# Designing a minibinder for KIF-binding protein

The target was KIF-binding protein from Echinostoma caproni.

Target sequence: MNKESSKASLHYARKANQLAKRALTTFDEFLSTFVRTPGQQNSQKPRKFAEDEIRPVMLAHFYSARLHSRLITVNPNEYIRNITRSLAEYRIVVSIVENHVQYHPRSPVQNAEELKIARDMCNLLPVRLTRLARGEPIAAVNA

Starting binder: MYEEKLRRAEELLMRIIDGIASEEDREEFKRIMREYGSDPRLAGKAREELLKKAYERFERELDE

This is the structural model for those sequences.
């Protein structure tokens, strides 16, 4: 009973880790397509995105954050890693959009639903990590 | 055709997601996506559509 349950849980955890790796690779590959305009950006300056680039870049990070949040329940053995990864990606969403709006204050991206969600998650996820560090069970923290 | 290139880019993206894309497939995908950058009004929309499809594919896999 316990060994068979442990083997099934390990199988699902491996599949979830494979999916996370594939998703990160896919979104990273997609993001690399935005680094082809020489002379506008270099590695020594903050990245600025054109108005037609900002929403896809935001979404790549937003979707990565959401997938990692979904993986918390599928792969609870890696919950701290998945929460930390999700939080990092939501923080990138907020950071790149707020930087963009400084230079493009009329950009409609500032009203994006994804940005609103990312801001909420940036407030929520650190609290969840603190509660987990105090020993609260995952089910109580994710409720 | 622009629609033909989007359809090809989607096909290549699905190969990337499934882990069966060759190096040539990945380079073709990047070339098509950079080619979209020559039309800023269409480039963002096409990229957003492809990202949404990739996310939906991963989300379906989680649910299965």
């Amino acid at each position: 009973m316990n060994k068979e349950s442990s083997k099934a849980s390990l199988h699902y955890a491996r599949k979830a880790n494979q999916l996370a790796k594939r998703a990160l690779t896919t979104f990273d590959e997609f993001l690399s397509t935005f680094v082809r305009t020489p002379g506008q950006q270099n590695s020594q300056k903050p990245r600025k995105f054109a108005e037609d680039e900002i929403r896809p870049v935001m979404l790549a990070h937003f979707y990565s954050a959401r997938l990692h949040s979904r993986l918390i329940t599928v792969n609870p053995n890696e919950y701290i890693r998945n929460i930390t990864r999700s939080l990092a990606e939501y923080r990138i969403v907020v950071s790149i959009v707020e930087n963009h709006v400084q230079y493009h204050p009329r950009s409609p991206v500032q009203n994006a639903e994804e940005l609103k969600i990312a801001r909420d998650m940036c407030n929520l996820l650190p609290v969840r990590l603190t509660r987990l560090a105090r020993g609260e069970p995952i089910a109580a923290v994710n409720a | 055709m622009y629609e033909e290139k989007l359809r090809r880019a989607e096909e290549l993206l699905m190969r990337i997601i499934d882990g069966i894309a060759s190096e040539e497939d990945r380079e073709e995908f990047k070339r098509i996506m950079r080619e979209y950058g020559s039309d800023p009004r269409l480039a963002g929309k096409a990229r957003e559509e492809l990202l949404k499809k990739a996310y939906e594919r991963f989300e379906r896999e989680l649910d299965e």

All structures and binding effects here are computed estimates, and only experiments could confirm them.

## Ile20→Val/Leu51→Ala/Tyr55→Ala

Our first trial made three binder changes, Ile20→Val/Leu51→Ala/Tyr55→Ala, and ranked better than the start, becoming the current lead. Loop position 20 had no steady contact either way. On the third helix, Leu51 had covered target Phe27, Phe30, Pro56, Ala60 and Tyr63, while Tyr55 met target Tyr63, Arg66 and Leu67.

Both alanines still touched target Tyr63, and Ala51 kept target Phe30. Binder Lys52 also reached that tyrosine, and binder Glu59 switched its salt bridge from target Arg70 to Arg66. Smaller side chains may have let the helix settle better, though no single change can take the credit.

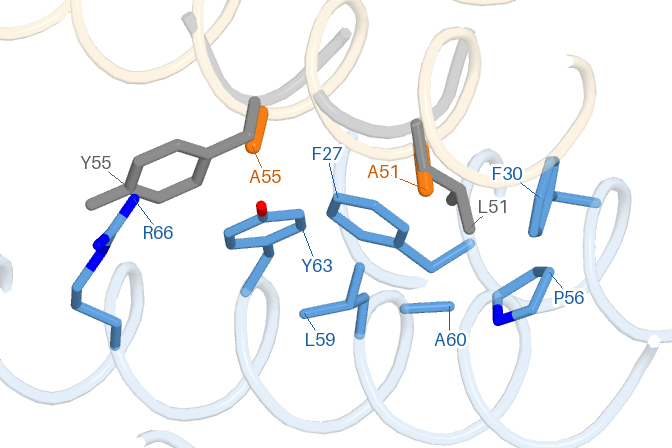
Leu51→Ala/Tyr55→Ala near target Phe30, Tyr63 and Arg66, with old side chains gray, new ones orange and target residues blue. Throughout, dashed lines are the polar contacts of just the one model drawn; the description keeps to bonds found in a majority of the models.

## Leu62→Gly

Near the end of that helix, Leu62→Gly ranked far below the current lead. The leucine had nestled against target Leu19, Arg70, Leu71 and Val74, with a backbone hydrogen bond to target Tyr12. Glycine left the binder without a reliable placement, plausibly because it removes that nonpolar packing and tends to loosen helices.

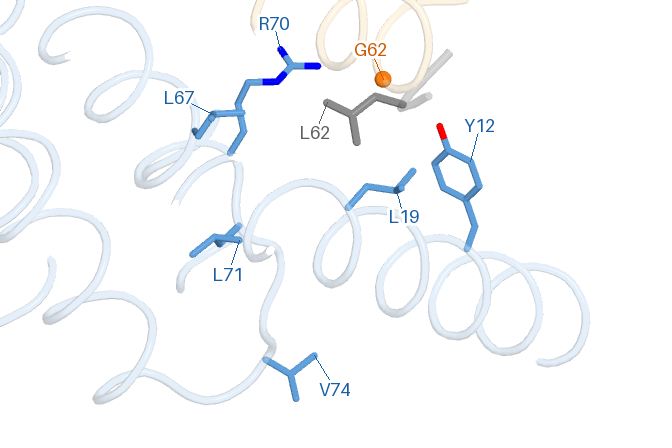
Leu62→Gly beside target Leu19, Leu71 and Val74.

## Leu62→His

Histidine at the same position, Leu62→His, ranked much worse than the current lead. No convincing complex emerged. Its polar ring was probably a poor substitute for leucine among the target's greasy side chains.

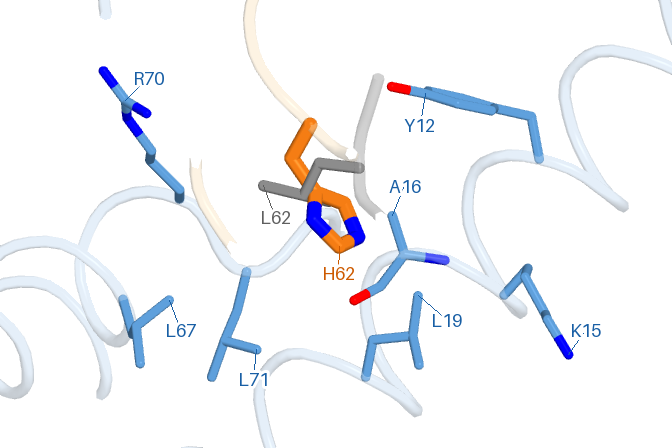
Leu62→His near target Tyr12, Leu19 and Leu71.

## Leu62→Phe

Leu62→Phe was expected to hurt considerably. The ring retained target Leu19, Arg70 and Leu71 but lost Val74 and the hydrogen bond to Tyr12. Farther away, binder Met33 left target Phe30, and binder Ala51 left target Tyr63. Being hydrophobic was apparently insufficient here: shape seemed to matter too.

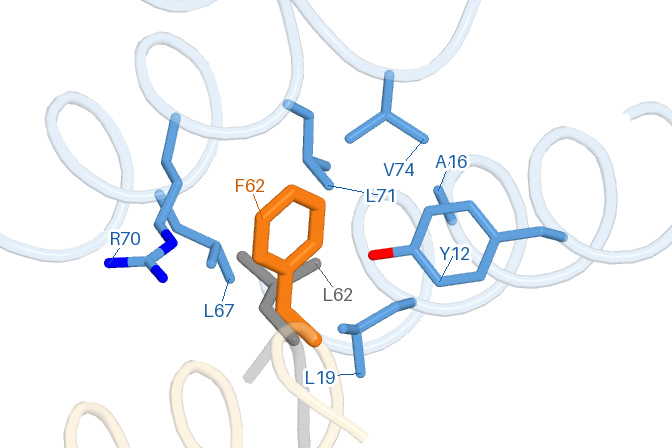
Leu62→Phe among target Leu19, Arg70, Leu71 and Val74.

## Ala43→Lys/Glu61→Asp/Leu62→Val

Together, Ala43→Lys/Glu61→Asp/Leu62→Val ranked far lower than the current lead. Binder Ala43 had touched target Asp52, while binder Glu61 lay against target Leu19 and paired with Arg22. The variant could not be placed with confidence. Aspartate and valine both shorten the reach of the residues they replaced, but we cannot assign the loss to any one change.

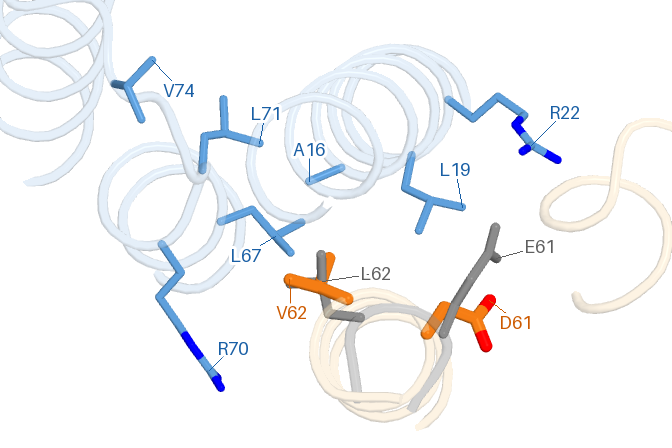
Glu61→Asp/Leu62→Val near target Leu19, Arg22 and Leu71.

## Glu48→Phe

With Glu48→Phe, the ranking was far worse. Binder Glu48 had formed a salt bridge with target Arg55 and rested against Leu59, and phenylalanine kept only the leucine contact. Binder Arg34 found new partners, but Met33, Ala51 and Lys52 each lost packing against the target. The charge pair was probably worth more than added hydrophobic bulk.

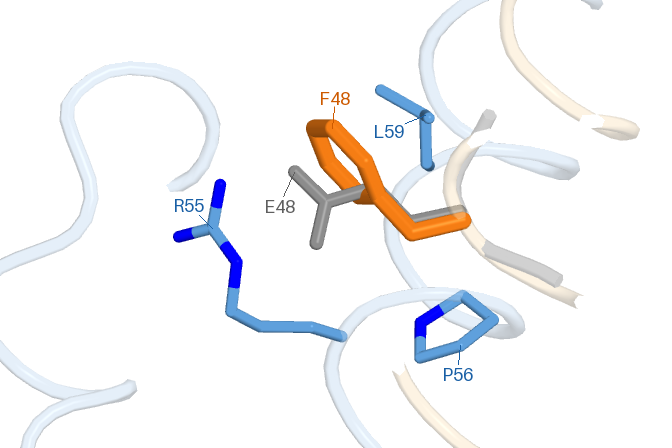
Glu48→Phe beside target Arg55, Pro56 and Leu59.

## Glu59→Ala

Glu59→Ala also ranked far beneath the current lead. Alanine could not replace the binder glutamate's salt bridge to target Arg66, and the binder's position became uncertain. With target Arg70 also nearby, this stretch of the third helix appeared to need a negative charge.

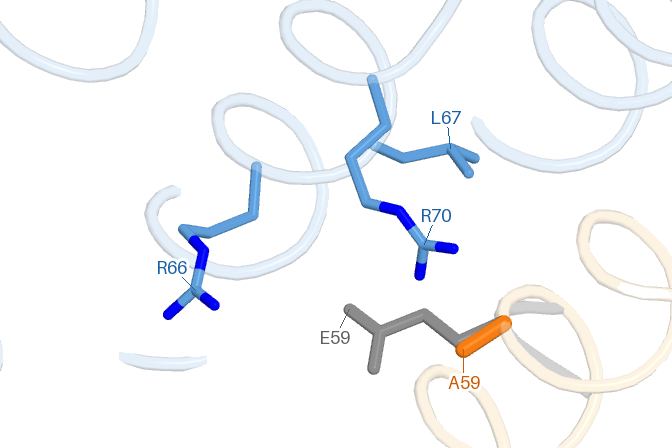
Glu59→Ala near target Arg66, Leu67 and Arg70.

## Phe58→Leu

Phe58→Leu ranked higher and became the current lead, retaining the changes from the first trial. The binder's ring had spanned target Leu19, Arg22, Ala23, Thr26, Phe27 and Leu67, whereas leucine touched just Leu19, Ala23 and Phe27.

Elsewhere, binder Asp18 and Glu59 gained salt bridges to target Arg22 and Arg70, respectively, and binder Glu48 reached target Pro56, although binder Glu61 left target Leu19. A smaller hydrophobic residue may have allowed its neighbors a better fit.

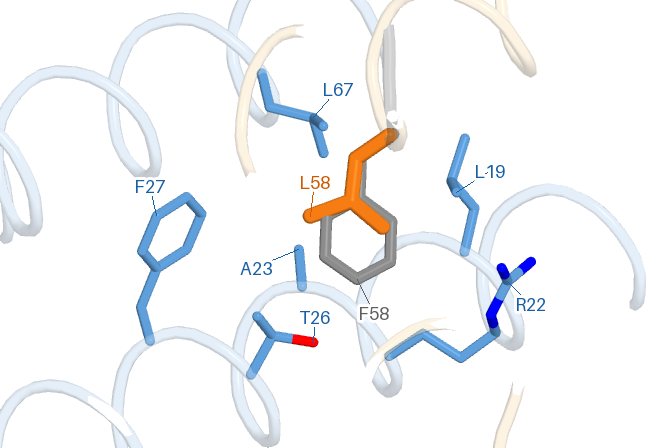
Phe58→Leu among target Leu19, Ala23, Thr26 and Phe27.

## Ile17→Ala

On the first helix, Ile17→Ala was expected to help and was carried into the current lead. Isoleucine had touched target Thr26 and made a backbone hydrogen bond to Arg22. Alanine gave up that bond but lay against both Thr25 and Thr26.

Binder Leu13 now met target Thr26 and Glu29, and binder Leu50 reached target Phe30. Binder Phe29 and Lys30 lost some packing, and the bridge from binder Glu59 to target Arg70 disappeared. Trimming the side chain perhaps let the first helix lie more comfortably against the target.

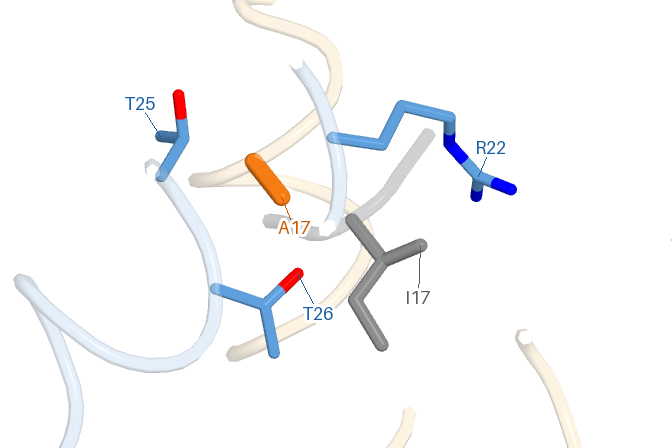
Ile17→Ala near target Arg22, Thr25 and Thr26, with the old binder superimposed on the new pose.

## Ala51→Phe

Ala51→Phe ranked much lower than the current lead. Beyond alanine's partners, target Phe30 and Tyr63, the ring reached Phe27, Leu59 and Ala60. However, binder Leu13 lost target Thr26 and Glu29, and binder Ala17 lost target Thr26, despite some new contacts nearby. Bulk at position 51 may have displaced the first helix, so more local contact did not make a better design.

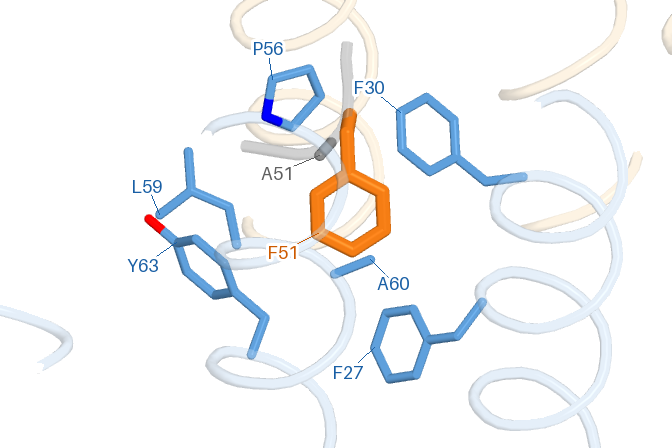
Ala51→Phe among target Phe27, Phe30, Leu59 and Tyr63.

## Leu58→Ile/Glu61→Arg/Asp63→Tyr

The combination Leu58→Ile/Glu61→Arg/Asp63→Tyr ranked far worse. In the current lead, binder Leu58 lay against the target patch around Leu19 and Phe27, while binder Glu61 and Asp63 paired with target Arg22 and Arg70, respectively. No dependable binding arrangement was predicted for the variant. Losing both acids and putting a positive charge near target Arg22 could explain this, though isoleucine's different branching may also have contributed.

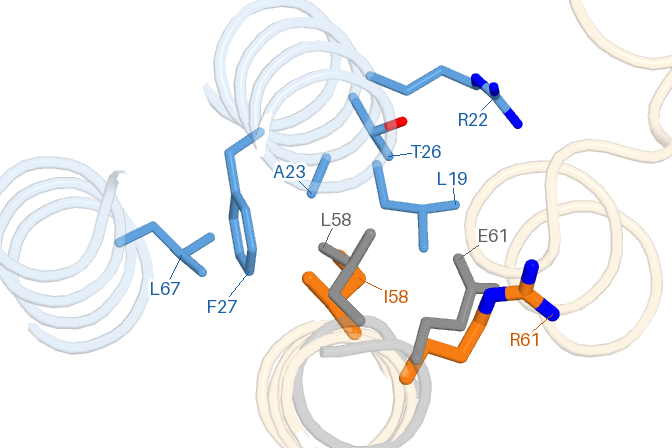
Leu58→Ile/Glu61→Arg near target Leu19, Arg22 and Phe27.

## Leu13→Ala/Arg47→Ala/Ala51→Ser

Leu13→Ala/Arg47→Ala/Ala51→Ser was expected to hurt badly. Binder Arg47 had lain along target Phe34 and Pro56, holding Asp52 through both a salt bridge and a hydrogen bond to its backbone. The variant, which had no trustworthy pose, removed that side chain, shortened binder Leu13 and put a hydroxyl beside target Phe30 and Tyr63. This trial could not separate those effects.

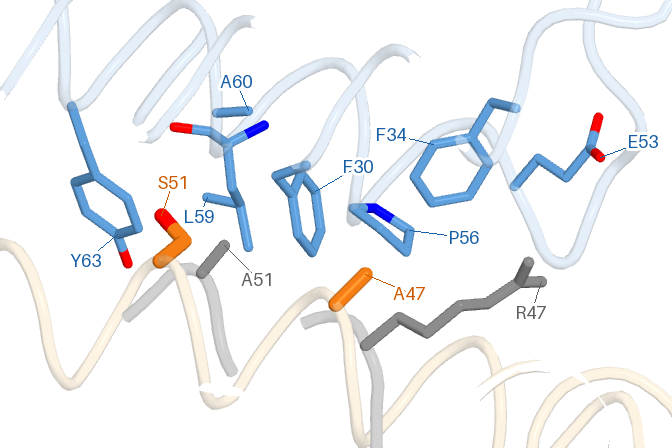
Arg47→Ala/Ala51→Ser near target Phe30, Phe34, Pro56 and Tyr63, with the variant superimposed on the earlier design's pose.

## Met33→Leu

On the second helix, Met33→Leu ranked far below the current lead. Methionine had touched target Phe30, Thr33 and Phe34, but leucine kept only Thr33. Binder Arg47 also lost its polar links to target Asp52, and binder Glu64 its hydrogen bond to target Lys15, with a few gains elsewhere. Methionine's longer, flexible chain probably reached the aromatic rings in a way branched leucine could not.

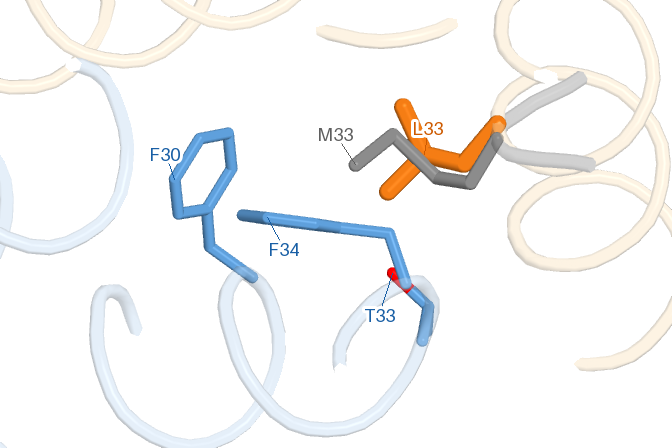
Met33→Leu beside target Phe30, Thr33 and Phe34.

## Arg47→Val

The single change Arg47→Val ranked much worse than the current lead. The model could not settle on a bound position. Short, uncharged valine offered nothing to target Asp52, and probably little to replace arginine's packing along target Phe34 and Pro56.

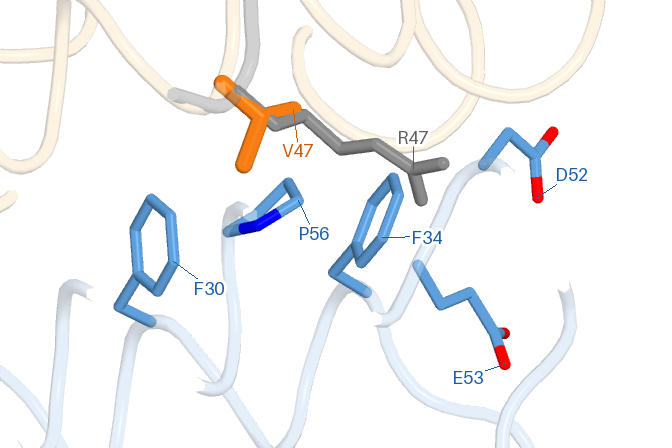
Arg47→Val near target Phe34, Asp52 and Pro56.

## Arg47→Tyr

Arg47→Tyr likewise ranked far lower. Again, the binder's placement was unreliable. Tyrosine is large and can donate a hydrogen bond, but it cannot form a salt bridge with target Asp52, suggesting that size alone did not account for arginine's role.

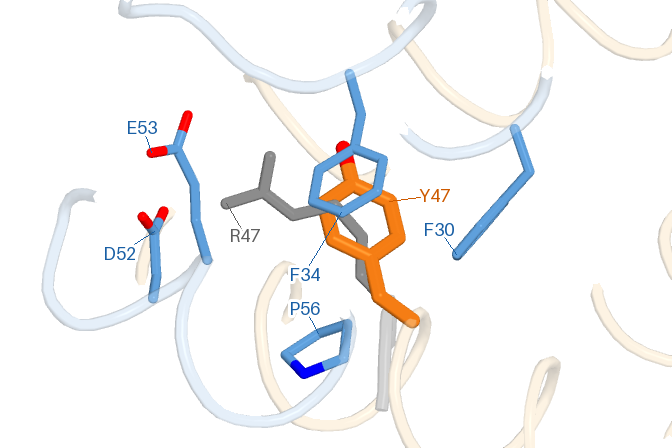
Arg47→Tyr near target Phe30, Phe34 and Asp52.

## Arg47→Pro

For Arg47→Pro, the result was a far worse ranking. Proline packed against target Phe30, Phe34 and Pro56, yet the links to Asp52 were gone, and binder Glu48 lost target Pro56. Proline can also strain a helix, but every replacement at this position lacked the positive charge, making that the simplest shared explanation.

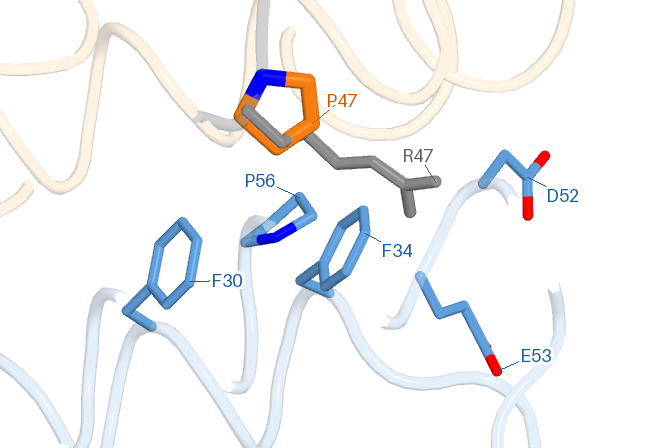
Arg47→Pro among target Phe30, Phe34, Asp52 and Pro56.

## The overall lead and what the predictions favor

The best design carried Ile17→Ala/Ile20→Val/Leu51→Ala/Tyr55→Ala/Phe58→Leu. It ranked far better than the start, with a confidently predicted interface.

Final binder: MYEEKLRRAEELLMRIADGVASEEDREEFKRIMREYGSDPRLAGKAREELAKKAAERLERELDE

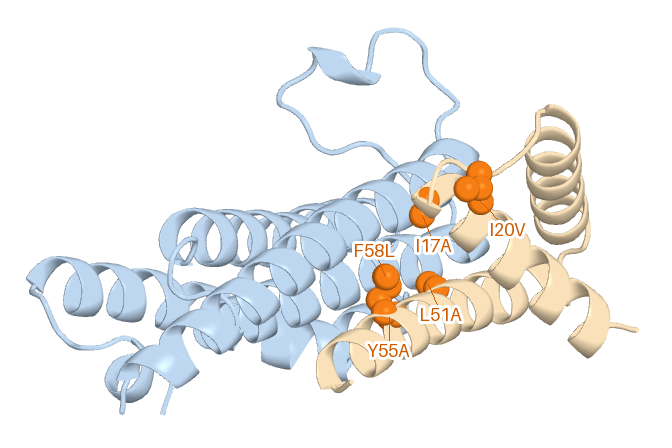
The final complex, with the target pale blue, the binder pale orange and side chains that differ from the start as orange spheres.

The predictions favor a binder whose third helix carries most of the interface with modestly sized nonpolar side chains. They favor leucine at binder position 58, against target Leu19, Ala23 and Phe27, and at 62, against target Leu19, Leu71 and Val74. Alanine suits binder position 17 and appears to suit 51 and 55 beside target Tyr63, although those two were introduced together. Binder Met33 supplies flexible reach to target Phe30 and Phe34.

Around that packing, the predictions favor complementary charges: binder Arg47 for target Asp52, binder Glu48 for target Arg55, and binder Glu59 for target Arg66. Binder Asp18 and Glu61 also pair with target Arg22, and binder Asp63 with target Arg70, though none was tested alone. The predictions argue against removing these charges, against phenylalanine at binder positions 48, 51, 58 or 62, and against replacing binder Met33 or Leu62 merely because another side chain is also hydrophobic.